A phenylalanine, the only aromatic residue of the site, sits on a helix of the target, a SnoaL-like domain-containing protein, among charged, polar and aliphatic neighbours. The design that faces it is a helical minibinder of 93 residues.

Target sequence: MAVPSRDVAEQILRASRAQDTEGFVSLLAPDCRIEWPYRPAGLPAGVQGRERIREFLIGQANGLVTFDEYRNTTIHETIDPEVVIVEYEAHGTVVPTGAPLHQTIIAVLRIRDGLVVSYRDYLNPLVLAEALAGVDSDAMGVPQC

Starting binder sequence: MSERERVRRALRIIRDAVRYARENAFSDNESLRDFLDAVEAIVDKHLDEDAPELDPDIVRFLAMGVYFSLKNRGMTDDDEDLREVLRYARRGV

The two are predicted to dock like this:
């Protein structure tokens, strides 16, 4: 019996909440691509390939921002059985300053044969930019005019 | 300098910082040790002459993770290796 796309999306979010990098990566197709279409500062346009995604996630593990709690998760099934849309809130901390960070996120996932082949993360770039503005500019080197 | 050369230079700087941390700071924290070991494995893989180049943005995130992990454990910007890693975390390759 095929795994419903909704169930794969639930599993990917559970792995994210648990900070379980290998669990997350195990749900990705080998050629999976993650993208950030709103082009938030400090994130790439996308990461192509499961192995490069693993390397990217390892680099973020003790990085600038941690997320401690996810709330109000909603998974929307679509008329395309491969495509699901996820909404959730992520609450975290900017590590160097201790400042709180609250993201509201929409993600569009395409799932095929029980594995994520596309993950478009529409995180809020304005919230991220505002959170990073409080970090010591000498320490971060955030692009400024 | 070519992008390949800039990426490889950054990876060597990250590697130097990780090795310094092992000698001086990280032995009493298993989570930090595991993180630094994972970063070094990635760096060593991509310093192989035949390896595909690592995306410069991923290199920046590796530098950022190393910098803040070590800074949070009391290493300071007076440390030359940490200061070099900060340059890449701040500006990229």

All structures and effects on binding described here come from computational prediction, not from laboratory measurement.

At the start, binder helix 2 lies against target Glu55 and Ile58. Helix 3 covers the phenylalanine, target Phe56, and the loops bearing Pro44 and Leu64, while helix 4 reaches the target's C-terminal segment around Ala139.

## Step 1: Arg90Ala

Binder Arg90, in helix 4, hydrogen-bonds to the backbone of target Asp138 and rests against Asp138 and Met140. The Arg90Ala variant shows essentially unchanged predicted binding, and Arg90 stays. The variant cannot be placed reliably on the target, so contacts do not explain this tolerance.

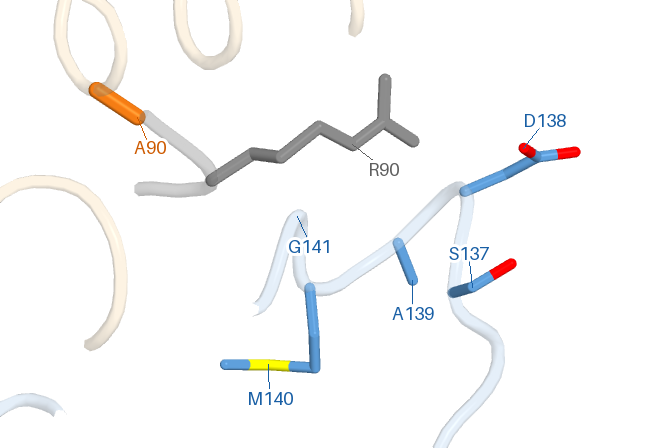
Arg90Ala, laid onto the earlier pose near target Asp138 and Met140, with the old side chain in gray, the new one in orange and target residues in blue. Each close-up shows one of several predicted models, with close polar atoms joined by dashes; the text goes by what most predictions agree on, which may be fewer bonds.

## Step 2: Arg73Phe

Binder Arg73, in helix 3, has no persistent contact with the target. The Arg73Phe variant is predicted to be a stronger binder than the starting design and becomes the best design so far. Phe73 also stays off the interface, but binder Ile58 now meets target Val47, and binder Phe68 meets target Val135. The effect is probably indirect, perhaps through the seating of helix 3.

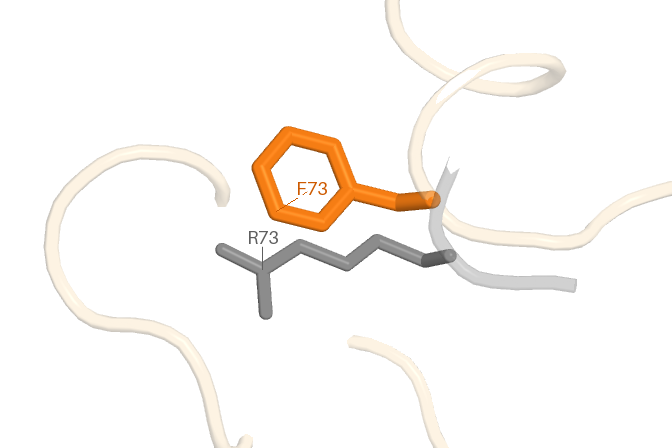
Arg73Phe, with no target residue close enough to be drawn.

## Step 3: Phe61Ser

Binder Phe61, in helix 3, lies against target Gly42, Leu43, Pro44 and Phe56. Phe61Ser is expected to make the binder tighter and is carried forward. Ser61 gives up the loop but still touches target Phe56, and it hydrogen-bonds to that residue's backbone and to Gln60. Binder Asp57 gains target Pro44, binder Ser69 hydrogen-bonds to target Asn62, and binder Ile58 trades target Val47 for Arg52. A small hydroxyl side chain plausibly lets the helices approach while satisfying polar groups that a phenyl ring cannot.

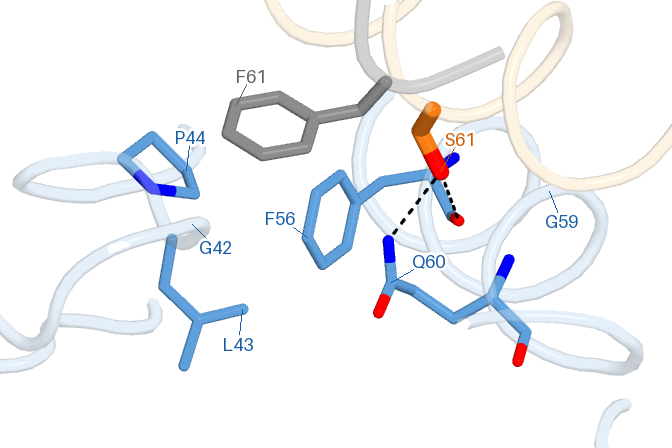
Phe61Ser beside target Pro44, Phe56, Gly59 and Gln60.

## Step 4: Phe35Val

Binder Phe35, in helix 2, leans on target Asn62. After Phe35Val, the binder shows a predicted loss in affinity, so Phe35 is retained. Val35 touches target Ala61 instead, and binder Leu32 and Phe68 pick up target Asn62 and Gly63, respectively. However, binder Ile58 leaves target Phe56 and binder Ser69 loses its hydrogen bond, suggesting that the shorter side chain unsettles neighbouring packing.

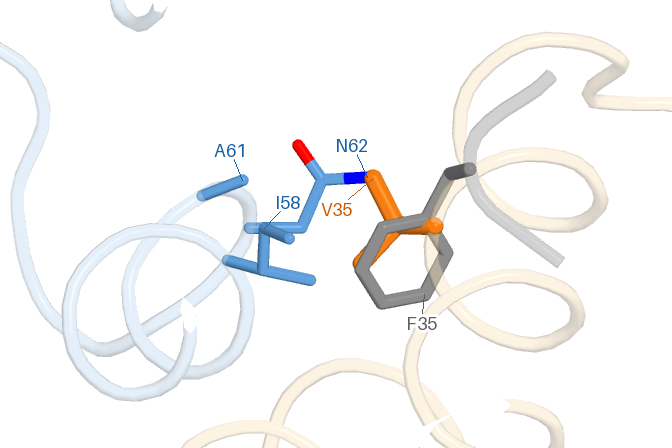
Phe35Val beside target Ile58, Ala61 and Asn62.

## Step 5: Met64Tyr

Binder Met64, in helix 3, contacts target Leu64. The Met64Tyr variant shows about the same computed binding and is set aside. Tyr64 lies against target Ala139 and Met140 and hydrogen-bonds to the backbone from Ala139 to Gly141. These contacts may merely offset the one lost.

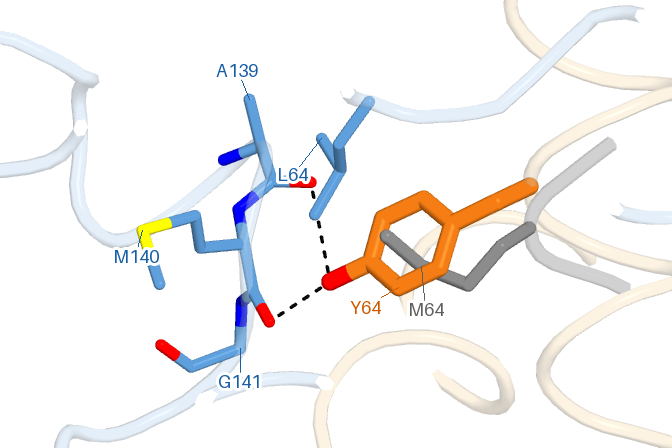
Met64Tyr with target Leu64, Ala139, Met140 and Gly141.

## Step 6: Ala41Asp

Binder Ala41, in helix 2, has no regular partner on the target. The Ala41Asp variant is modelled as a stronger binder than the best design so far and replaces it. Asp41 has no partner either, but binder Phe35 gains target Ile58, and binder Phe68 gains target Gly63. Binder Lys45 also comes close to the like-charged target Arg52. A carboxylate one turn from Lys45 might soften that repulsion.

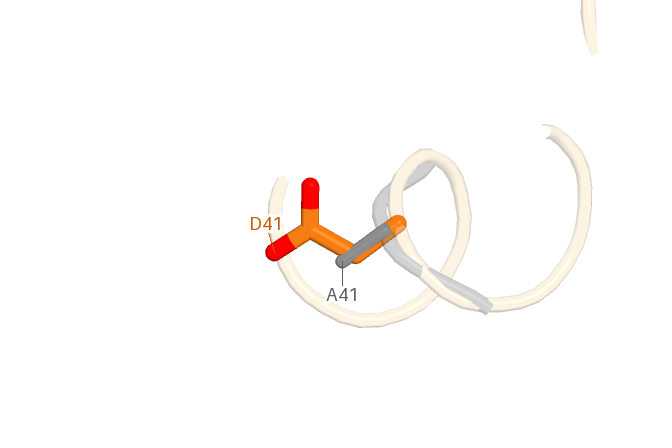
Ala41Asp, with no target residue near enough to show.

## Step 7: Met64Tyr

In this background, binder Met64 only grazes target Asn62. Met64Tyr is predicted to make the binder neither tighter nor looser and is not adopted. Tyr64 meets target Met140 and hydrogen-bonds to its backbone, but the pose shifts and binder Phe68 leaves target Gly63 and Pro96. Gains and losses appear to cancel.

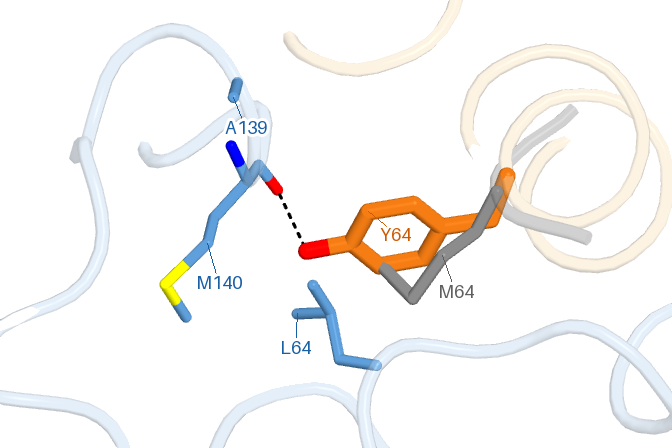
Met64Tyr with target Leu64, Ala139 and Met140.

## Step 8: Glu53Pro

Binder Glu53, in the loop before helix 3, no longer holds its initial backbone hydrogen bond to target Arg52. After Glu53Pro, the binder shows a computed gain in affinity, and the substitution is kept. Pro53 makes no lasting target contact. Proline restricts the backbone and may stiffen the loop, although the contacts offer no explanation.

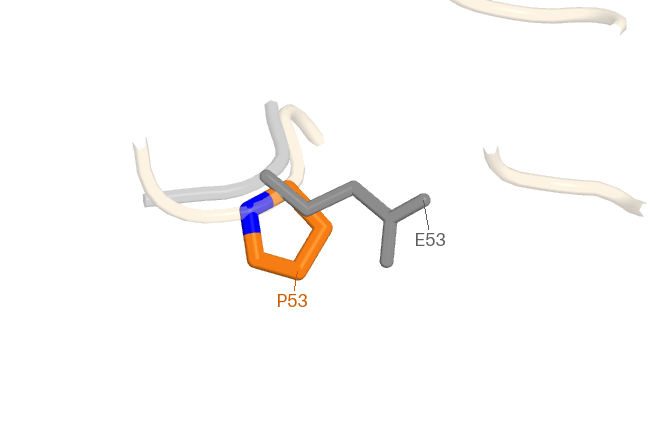
Glu53Pro, with no target residue within drawing range.

## Step 9: Phe35Asp + Ser69Thr

Binder Phe35 rests on target Ile58 and Asn62, while binder Ser69, in helix 3, brushes Asn62. The Phe35Asp + Ser69Thr variant shows greatly reduced predicted binding and is discarded. Asp35 hydrogen-bonds to target Asn62 and Thr69 sits against it, but the pose shifts, and binder Ile58 loses target Arg52, Glu55 and Phe56. Loss of the aromatic ring is a plausible cause, in line with step 4, though neither substitution is tested alone.

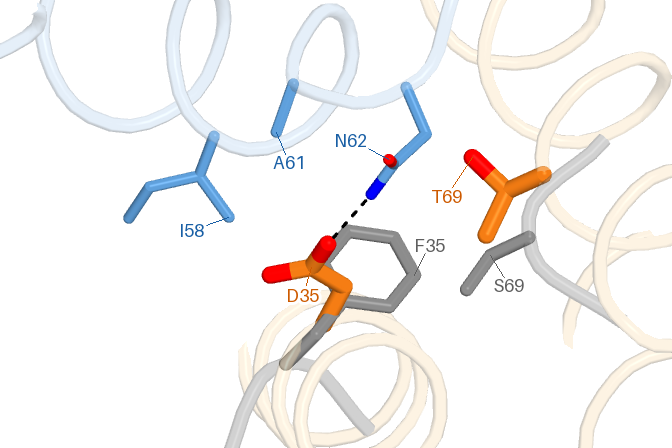
Phe35Asp + Ser69Thr beside target Ile58, Ala61 and Asn62.

## Step 10: Leu86Val + Arg90Leu

In helix 4, binder Leu86 contacts target Met140 and Gly141, and binder Arg90 skims target Met140 and Val142. The Leu86Val + Arg90Leu variant is predicted to bind much like the best design so far, which stands. Val86 keeps Met140, whereas Leu90 has no stable contact. This edge of the interface seems to tolerate aliphatic replacements.

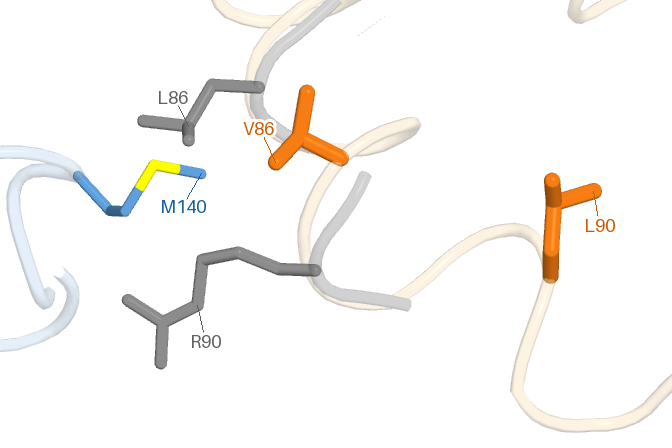
Leu86Val + Arg90Leu near target Met140, with the old binder laid onto the new pose.

## Step 11: Met64Tyr

Binder Met64 now lies against target Met140. Met64Tyr is expected to leave binding neither tighter nor looser, and methionine remains. Tyr64 only brushes target Asn62, Met140 and Gly141, suggesting that the ring finds no firm seat.

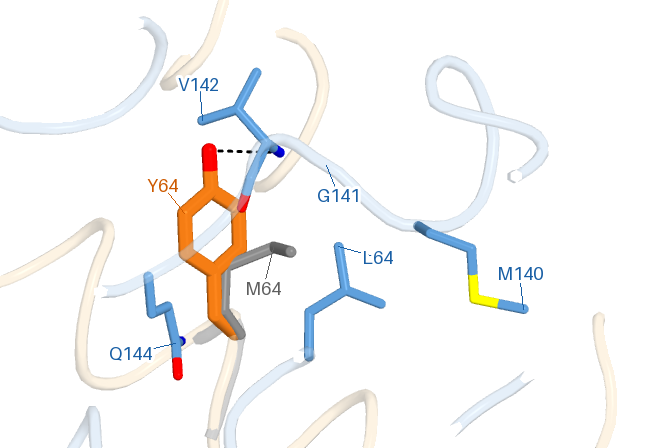
Met64Tyr with target Leu64, Met140, Gly141 and Val142.

## Step 12: Asp57Gly + Leu86Glu

Binder Asp57, early in helix 3, rests on target Pro44, and binder Leu86 on target Met140 and Gly141. After Asp57Gly + Leu86Glu, the binder shows a large predicted loss in affinity, and both are dropped. Gly57 scarcely reaches target Pro44 and Phe56, and Glu86 only grazes target Ala139. Glycine may weaken the helix, and glutamate may suit a nonpolar patch poorly, but their shares cannot be separated.

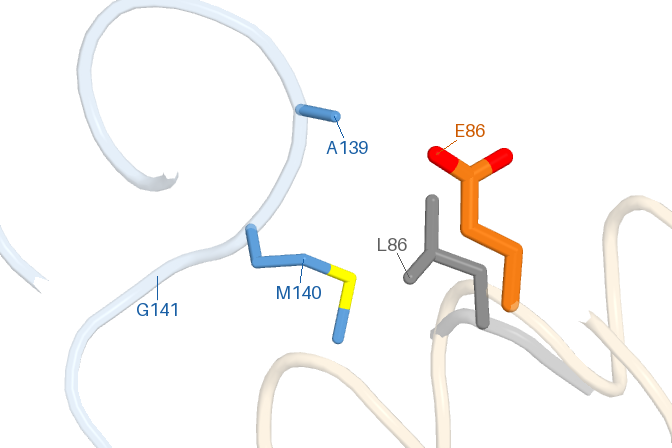
Leu86Glu beside target Ala139, Met140 and Gly141.

## Step 13: Ser61Tyr

Binder Ser61 touches target Phe56 and hydrogen-bonds to its backbone, as well as to the backbone and side chain of Gln60. The Ser61Tyr variant shows sharply reduced computed binding, so serine stays. No reliable pose emerges. Presumably the bulky ring crowds the target helix and holds its hydroxyl too far out to replace that of serine.

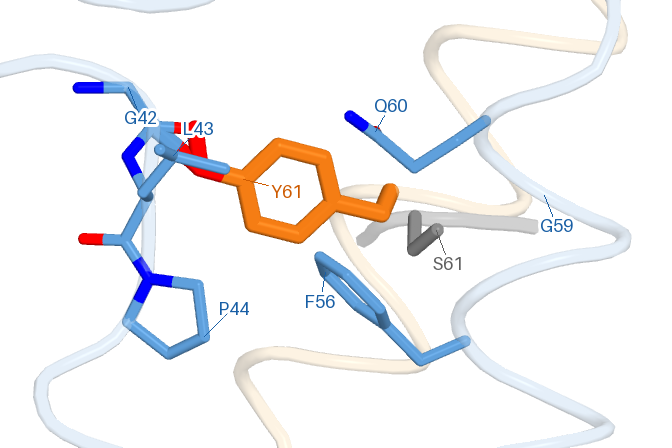
Ser61Tyr with target Pro44, Phe56, Gly59 and Gln60.

## Step 14: Glu3Arg + Asp81Ile

Binder Glu3, in helix 1, and Asp81, in helix 4, make no consistent target contact. The Glu3Arg + Asp81Ile variant is predicted to be a stronger binder, and both substitutions are carried forward. Neither new residue engages the target, so contacts do not explain the gain. A less negative net charge might help, but neither substitution can be credited alone.

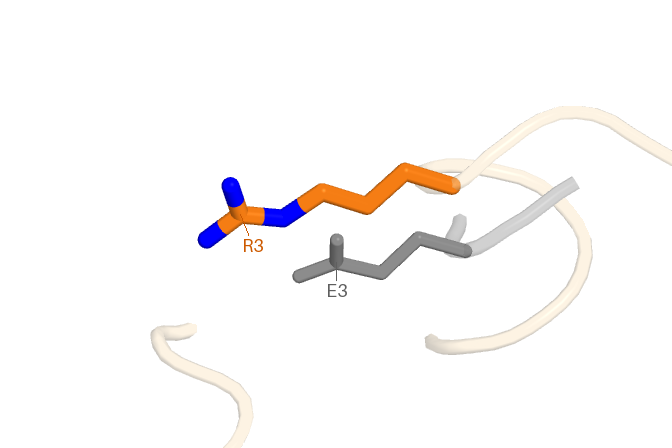
Glu3Arg, with no target residue close enough to appear.

## Step 15: Ile58Ser

Binder Ile58, in helix 3, nestles against target Arg52, Glu55 and Phe56. Ile58Ser is expected to make the binder much looser and is rejected. Ser58 keeps only glancing contact with those residues, while binder Leu54 meets target Glu55 and binder Lys45 moves away from target Arg52. Isoleucine probably supplies the nonpolar bulk needed to cover the aromatic ring and the aliphatic stems of its charged neighbours.

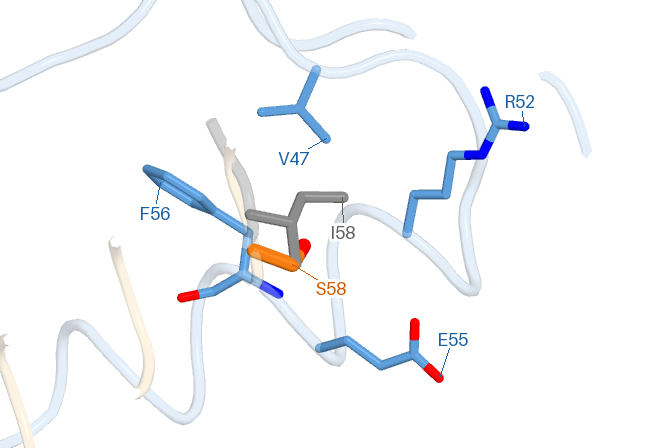
Ile58Ser among target Val47, Arg52, Glu55 and Phe56.

## Step 16: Asp57Ser

Binder Asp57 sits against target Pro44. After Asp57Ser, the binder shows a modelled loss in affinity, and aspartate is retained. Ser57 still touches Pro44, so that contact does not account for the loss. The carboxylate may stabilize the start of helix 3, which would also fit step 12.

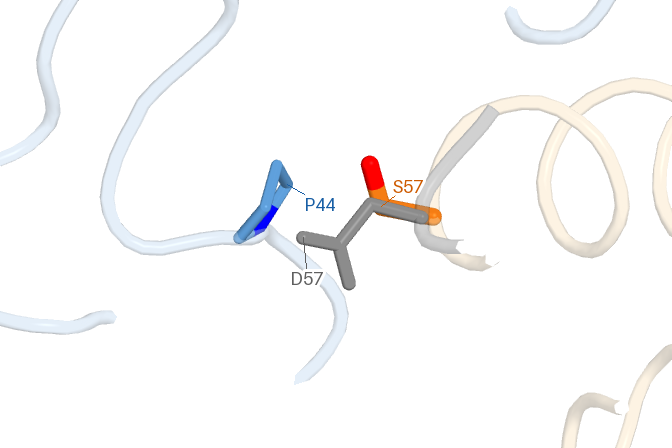
Asp57Ser beside target Pro44.

## Step 17: Phe68Ser

Binder Phe68, in helix 3, covers target Leu64. The Phe68Ser variant shows reduced predicted binding and is not kept. Ser68 makes only slight contact with target Asn62, and is probably too short and polar to shield the leucine.

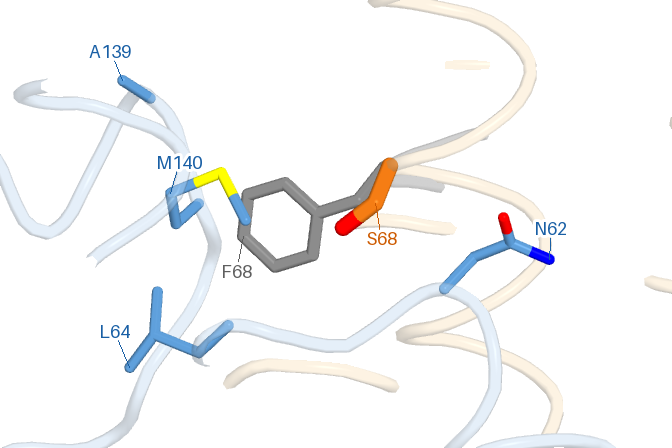
Phe68Ser with target Asn62, Leu64, Ala139 and Met140.

## Step 18: Met64Tyr

Here binder Met64 has no sustained target contact. The Met64Tyr variant is computed to be little different in binding from the best design so far, which is unchanged. Tyr64 rests on target Met140, a contact that again seems to add little, perhaps because this end of the target is mobile.

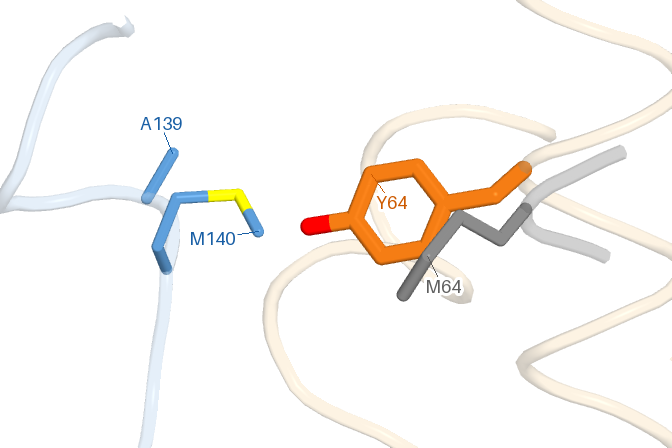
Met64Tyr beside target Ala139 and Met140.

## The resulting design

The overall best design carries Glu3Arg + Ala41Asp + Glu53Pro + Phe61Ser + Arg73Phe + Asp81Ile. It is predicted to bind far better than the starting design, and its interface is modelled with confidence.

Final binder sequence: MSRRERVRRALRIIRDAVRYARENAFSDNESLRDFLDAVEDIVDKHLDEDAPPLDPDIVRSLAMGVYFSLKNFGMTDDDEILREVLRYARRGV

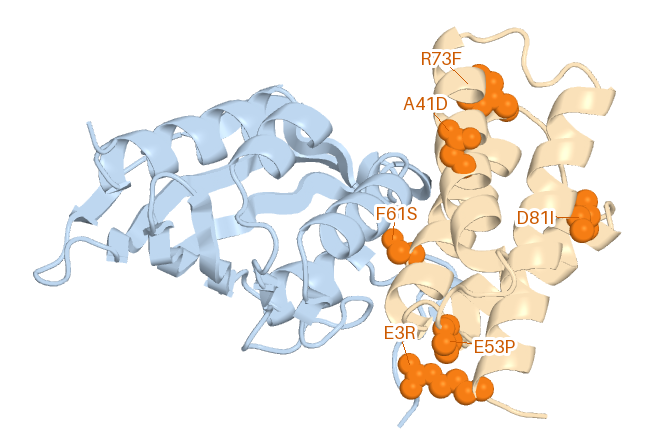
The final complex, with the target in pale blue, the binder in pale orange and side chains that differ from the start as orange spheres.

## What the predictions favor

The predictions favor a binder that fits closely along the target helix carrying Phe56. On binder helix 3, this means a branched hydrophobic residue at 58 against target Arg52, Glu55 and Phe56, and a small hydrogen-bonding serine at 61 for the Phe56 backbone and Gln60. Aspartate is preferred at binder position 57, beside target Pro44, and phenylalanine at 68, over target Leu64. On helix 2, binder Phe35 covers target Ile58 together with Ala38 and Ile42, while binder Lys45 and His46 make a salt bridge and a hydrogen bond to target Glu55; of these, only Phe35 is tested by substitution.

The predictions disfavor aromatic bulk at binder position 61, serine at 57, 58 or 68, and loss of the ring at 35. Glycine at 57 combined with glutamate at 86 is also best avoided. Added contact from position 64 to the target's C-terminal segment brings no predicted benefit. Away from the interface, Asp41, Pro53, Phe73 and the pair of Arg3 and Ile81 are favored, possibly through the binder's shape and charge.